# Substitutions in a nanobody against a Pedobacter DUF433 protein

The target is a DUF433 domain-containing protein from Pedobacter.

Target sequence: MKSQESKLLERITFIPGLMGGKPTIRGNRFTVIDIMELLSSGMTHEQILEEHPILEADDIKAALVFSTKQLRDEYVSSPVFQTIQKYNFVLKFPAINLQEI

Starting nanobody, numbered sequentially along the chain: QVQLQESGGGSVQAGGSLKLSCAASGRTSEIALMGWFRQAPGQDREFVATIRRRGKTEYADSVKGRFTISRDNAKNTGYLQMNSLKPEDTAVYYCAAARSSLSTDEDSFDYWGQGTQVTVSS

The predicted pose of the binder on its target:
Amino acid sequence: MKSQESKLLERITFIPGLMGGKPTIRGNRFTVIDIMELLSSGMTHEQILEEHPILEADDIKAALVFSTKQLRDEYVSSPVFQTIQKYNFVLKFPAINLQEI
Amino acid sequence: QVQLQESGGGSVQAGGSLKLSCAASGRTSEIALMGWFRQAPGQDREFVATIRRRGKTEYADSVKGRFTISRDNAKNTGYLQMNSLKPEDTAVYYCAAARSSLSTDEDSFDYWGQGTQVTVSS
């Protein structure tokens, strides 16, 4: 039997040509980043769902679970984190996934 | 995947009224915000009004008290009631829609209509 977390993550899709291949919600033109930005703007889950009928409550949960997993994996796997005294060198850091660097 | 069609434009004398409509079709469940922008000849396009699905509205200072934006979510149609029209309101009016309710900035709108001309003569 799949865990609740595993079932939620099935809502996250990676479809070539859809939103540039970014992580999307159940194949819709709505990304995990779109959800995370709405949350960080101070919207409640109820407000987000009321404004965006394409979304379901578990989509917000899935975005949070996915984002947490991505951050955990990046933190643990970062060579900078593993080999340097932690925060003293973060100023030069290492934003991980930087196309702009 | 979303198409917007404006209607209701035309010519009117100063002090008159017009009501614009914007019919959305296609994947209309994607629409969070609806808005109106306008562009007069030789000017940048400017914000007029926006409305969220829950009914919250925002207006440019130049139209407050004269214009009213509304929407019918069941019909996927937005409206702009324009009262007390002035020659300065002469412009092409564009309906716009956004997938996300995050921002009402012009560049946050994903879908645009072709525009409808409004002409207010003195």

All structures and binding outcomes here are in silico predictions from a model's view of the interface, not measurements.

## Trial 1

Binder R54 lies against target E50 and forms a salt bridge with E51, while binder S100 grazes target L38 and H52. What do R54L and S100I do together?

Prediction: The pair is computed to be unfavorable. I100 meets target F30, D34 and L38, but the salt bridge disappears, as does a hydrogen bond from binder S101 to target H52. These polar losses may outweigh the added packing. Only improvements are carried forward, so the starting nanobody remains the best design so far.

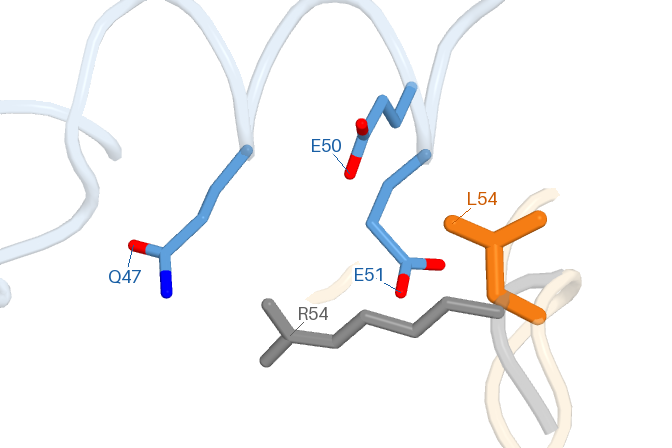
R54L near target Q47, E50 and E51, with the old side chain gray, the new one orange and target residues blue. The close-ups each come from a single predicted structure, whose polar contacts are dashed; a bond that most other predictions lack is treated as absent in the text.

## Trial 2

Binder Y111 hydrogen-bonds to target R29. What if Y111W accompanies S100T, beside target L38 and H52?

Prediction: By the model, this variant is less likely to bind. T100 reaches target F30 and D34, but W111 finds no lasting partner and binder S101 loses its side-chain bond to target H52. The missing hydrogen bonds may be responsible.

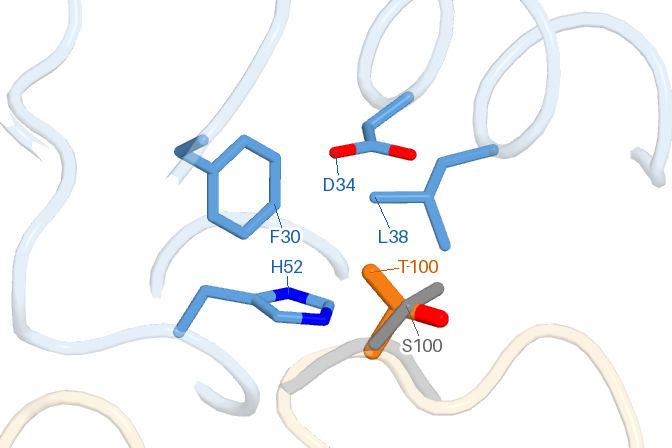
S100T with target F30, D34, L38 and H52.

## Trial 3

In CDR3, binder R99 forms a salt bridge with target D34 and hydrogen-bonds to the backbone of target R29, despite their like charges. How does R99K fare?

Prediction: Predicted binding is greatly reduced, and the model cannot place the nanobody reliably. Lysine keeps the charge, so arginine's reach and broader hydrogen bonding probably matter.

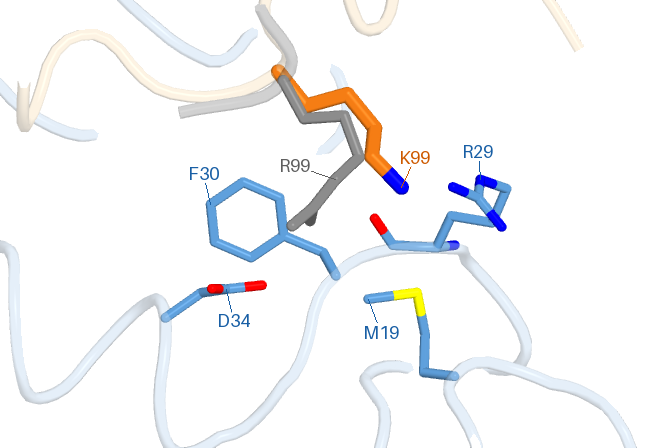
R99K laid onto the earlier design's pose, with target M19, R29, F30 and D34.

## Trial 4

Binder S101 touches target E51 and hydrogen-bonds to target H52 through both backbone and side chain. What follows from S101L?

Prediction: The substitution is predicted to be severely damaging, leaving no dependable bound structure. Leucine removes the hydroxyl, and its particular shape may fit poorly here.

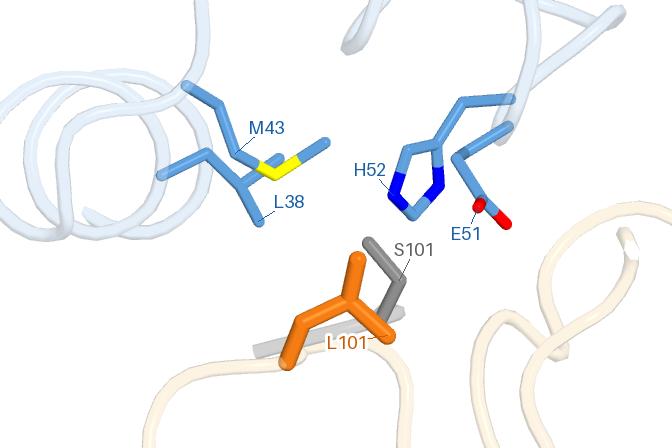
S101L among target L38, M43, E51 and H52.

## Trial 5

Binder S29 brushes target P53 and I54, and binder Y111 hydrogen-bonds to target R29. What is the effect of S29W with Y111D?

Prediction: The model finds binding far less likely and settles on no arrangement. Tryptophan could crowd CDR1, or aspartate could be too short to replace tyrosine, but the effects cannot be separated.

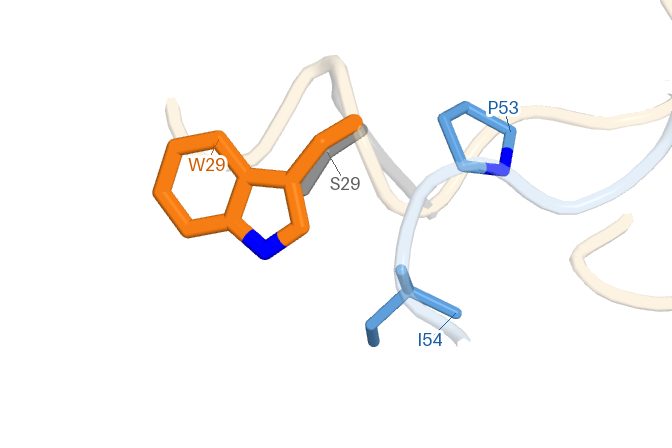
S29W beside target P53 and I54.

## Trial 6

Binder R52 rests against target E51, and binder L102 against target E37 and L38. How does the design respond to R52K and L102I?

Prediction: Together they are computed to be strongly unfavorable, and the docking becomes uncertain. Charge and hydrophobicity are preserved, which suggests that shape matters at one or both positions.

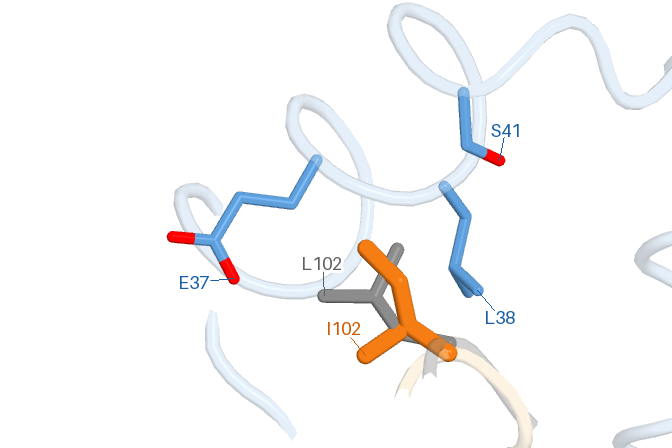
L102I facing target E37, L38 and S41.

## Trial 7

In CDR2, binder R53 contacts target E51 and P53, and its backbone hydrogen-bonds to E51. What does R53K do?

Prediction: Predicted binding is sharply reduced, with no convincing complex. Positive charge alone seems insufficient, and lysine may lack the flat surface that arginine offers the target's proline.

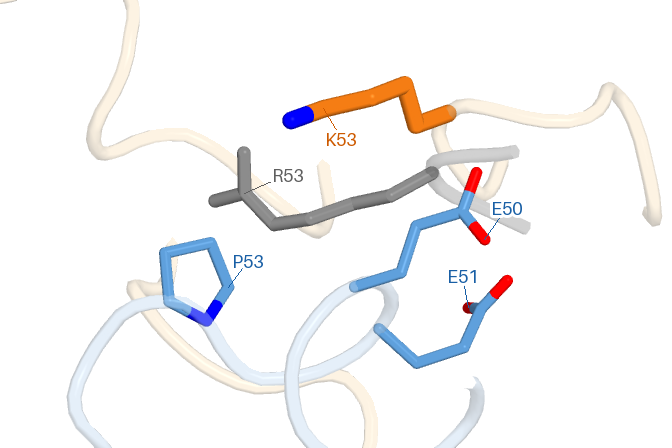
R53K with target E50, E51 and P53.

## Trial 8

Binder E30 forms a salt bridge with target R29, while binder S29 skims target P53 and I54. What happens with S29F and E30F?

Prediction: This pair is predicted to be highly damaging. No reliable placement emerges. Phenylalanine cannot form the salt bridge, and adjacent rings might also distort CDR1.

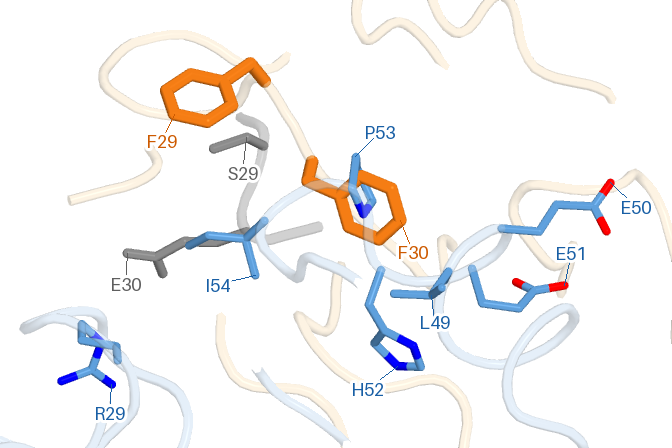
S29F and E30F overlaid on the earlier design's pose, near target R29, H52, P53 and I54.

## Trial 9

Binder E30 pairs with target R29, and binder S101 contacts target E51 and H52. How do E30D and S101E affect the design?

Prediction: The variant is much less likely to bind, by the model, and its position is unresolved. The shorter aspartate may reach R29 poorly, while the new glutamate may be repelled by target E51.

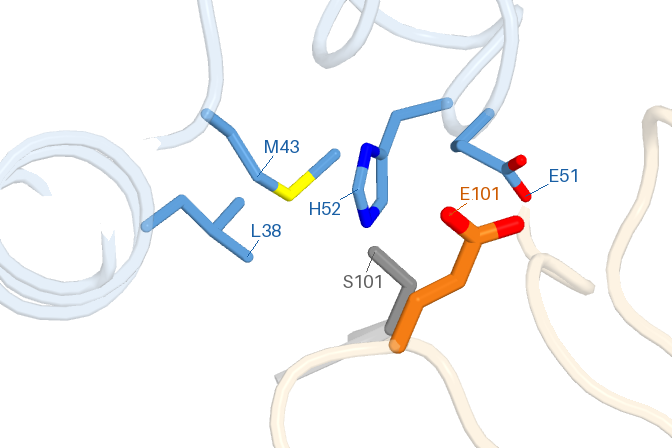
S101E laid onto the earlier design's pose, with target L38, M43, E51 and H52.

## Trial 10

Binder A32 makes only glancing contact with target E51 and H52. What comes of A32Q?

Prediction: The substitution is computed to be very unfavorable, yielding no trustworthy complex. There may be room here only for a small side chain.

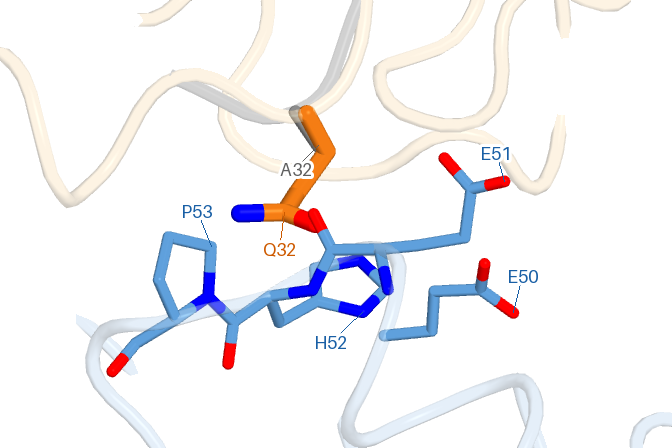
A32Q superimposed on the earlier design's pose, beside target E50, E51, H52 and P53.

## Trial 11

Binder R99 engages target D34 and the backbone of target R29. What does R99F do?

Prediction: Predicted binding is greatly reduced, and no clear binding mode remains. A phenyl ring supplies neither the salt bridge nor the hydrogen bond, which probably explains the loss.

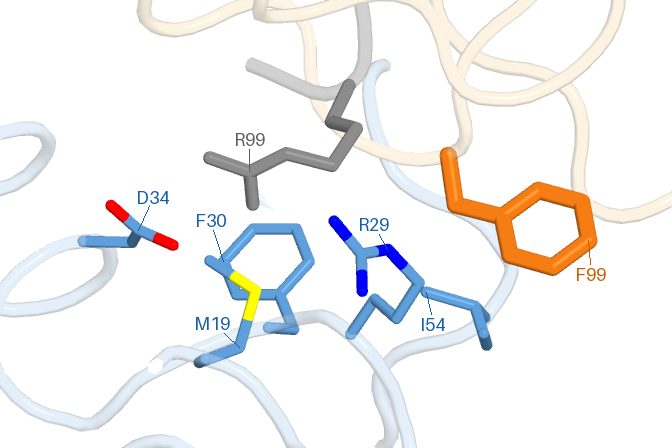
R99F with target M19, R29, F30, D34 and I54.

## Trial 12

Binder S29 lightly contacts target P53 and I54, while binder S101 touches target E51 and hydrogen-bonds to H52. How do S29Q and S101I fare?

Prediction: They are predicted to be advantageous, and both enter the best design so far. Q29 rests on target I54. I101 adds target M43 and keeps the backbone bond to H52. Elsewhere, binder L102 gains target S41, binder R54 trades its salt bridge with target E51 for a backbone hydrogen bond, and binder R99 meets target F30 but loses its bond to target R29.

Given trial 4, isoleucine's branching near the backbone may fit where leucine's shape does not, although this trial isolates neither substitution.

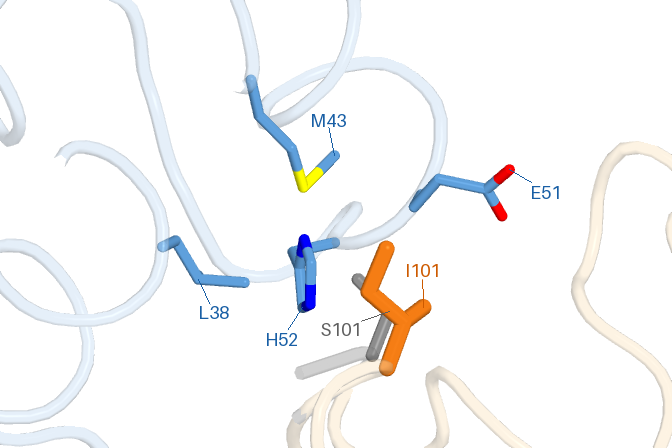
S101I among target L38, M43, E51 and H52.

## Trial 13

Binder R27 now hydrogen-bonds to target N28, and binder E30 lies against target R29. What results from R27G and E30L?

Prediction: Binding becomes far less likely, by the model, which cannot orient the nanobody with confidence. Both substitutions remove polar groups facing this target loop, and glycine may also loosen CDR1.

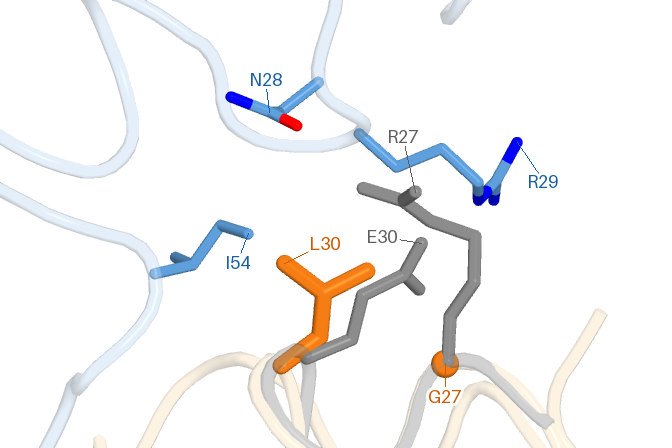
R27G and E30L laid onto the earlier design's pose, with target N28, R29 and I54.

## Trial 14

Binder I101 contacts target M43, E51 and H52, and binder L102 contacts target E37, L38 and S41. What do I101A and L102G do?

Prediction: The pair is computed to be strongly unfavorable. A101 retains only the backbone bond to H52, and G102 scarcely reaches the target helix. Binder R53 and R99 regain some contacts, apparently too little to offset the lost hydrophobic packing.

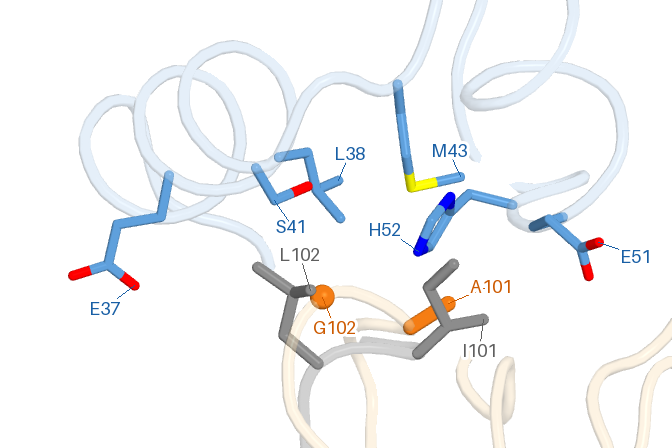
I101A and L102G with target E37, L38, S41, M43, E51 and H52.

## Trial 15

Binder R99 now touches target F30 and forms a salt bridge with D34, close to the positive target R29. How does R99K fare in this setting?

Prediction: Predicted binding is reduced, though less steeply than in trial 3. K99 keeps both the packing and the salt bridge, so the contacts do not explain the decline.

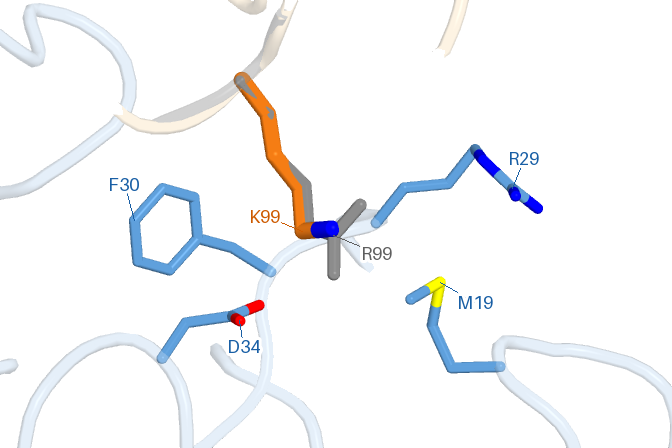
R99K beside target M19, R29, F30 and D34.

## Trial 16

Binder Q29 sits against target I54. What happens when Q29S restores the original serine?

Prediction: The reversal is predicted to be damaging. Serine only grazes target P53 and I54. Because binder I101 is unchanged, this isolates a contribution from glutamine, probably through its longer reach.

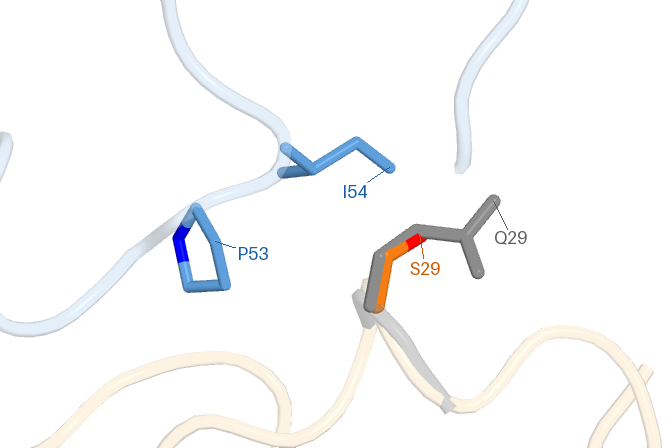
Q29S near target P53 and I54.

## Trial 17

Binder R53 touches target P53 and hydrogen-bonds through its backbone to target E51. What is the effect of R53Y?

Prediction: Predicted binding is improved, and R53Y joins the best design so far. Y53 preserves both interactions and adds packing against E51. Together with trial 7, this suggests that a broad, flat side chain matters more here than charge.

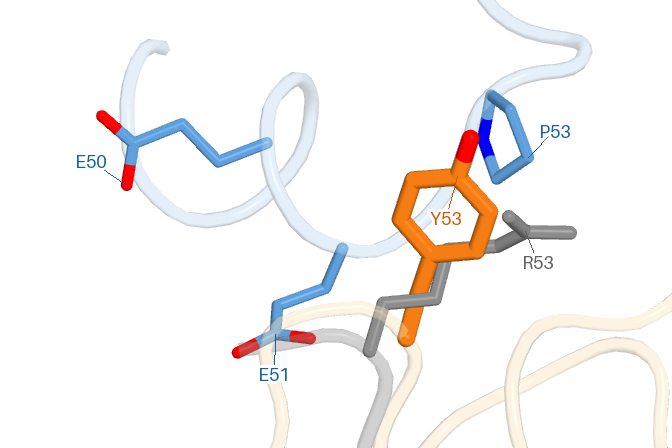
R53Y with target E50, E51 and P53.

## Trial 18

Binder R27 hydrogen-bonds to target N28, while binder Y111 now just brushes target R29. What follows from R27Y with Y111G?

Prediction: The combination is predicted to be severely damaging, and the bound geometry is uncertain. Losing the bond to N28 could be responsible, as could a more flexible CDR3 base.

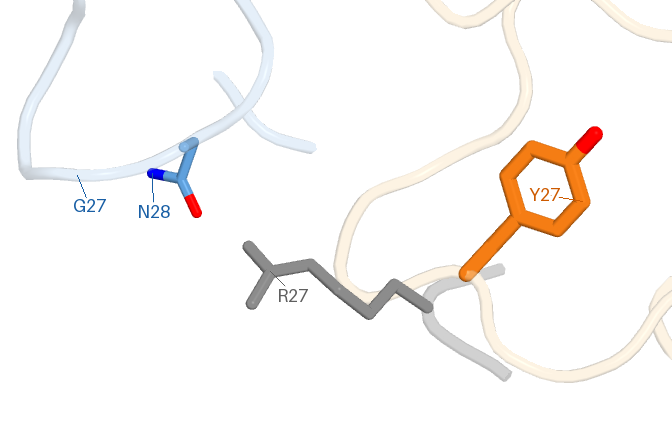
R27Y overlaid on the earlier design's pose, near target G27 and N28.

## Trial 19

Binder Y53 lies against target E51 and P53, and binder Y111 has marginal contact with target R29. How do Y53F and Y111W fare?

Prediction: The pair is computed to be favorable, and both are kept. F53 retains tyrosine's contacts, suggesting that the hydroxyl is dispensable. W111 lies against target R29, whose backbone gains a hydrogen bond with binder E30, while binder R54 loses a salt bridge with target E50.

Tryptophan's broad ring may suit the arginine, but it made no stable contact in trial 2, so context seems to matter. Neither substitution can be credited alone.

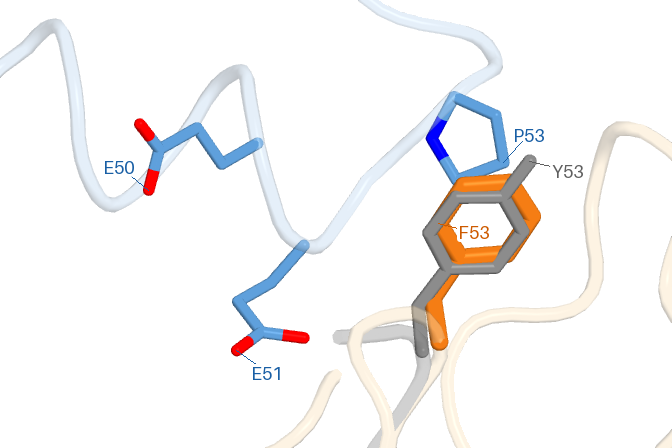
Y53F beside target E50, E51 and P53.

## What this target wants from a binder

The best design overall carries S29Q, R53F, S101I and Y111W. By the model, it is far more likely to bind than the start, and its interface is predicted with confidence.

Final sequence: QVQLQESGGGSVQAGGSLKLSCAASGRTQEIALMGWFRQAPGQDREFVATIRFRGKTEYADSVKGRFTISRDNAKNTGYLQMNSLKPEDTAVYYCAAARSILSTDEDSFDWWGQGTQVTVSS

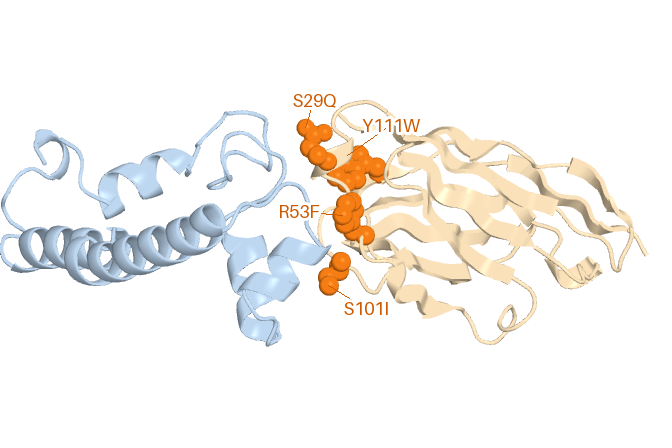
The final complex, with the target pale blue, the binder pale orange and side chains that differ from the start as orange spheres.

In the binder's CDR3, the predictions favor arginine at 99, pairing with target D34 and lying against M19, R29 and F30. They also favor well-fitted hydrophobic side chains: isoleucine at 101 against target M43, E51 and H52, and leucine at 102 against target E37, L38 and S41. An aromatic residue at 111 faces target R29.

In CDR2, they favor a flat ring at 53 against target E51 and P53, flanked by binder R52 and R54 at the acidic E50–E51 patch. In CDR1, they favor glutamine at 29 against target I54 and a small residue at 32 beside target H52, with binder R27 and E30 retained as polar partners for target N28 and R29.

The predictions argue against lysine at binder 53 or 99, phenylalanine at 99, leucine at 101 and glutamine at 32. Paired substitutions also caution against shrinking 101 and 102 together, placing large rings at 29, or stripping CDR1 of its charged side chains. At this interface, a chemically similar residue is often a poor stand-in.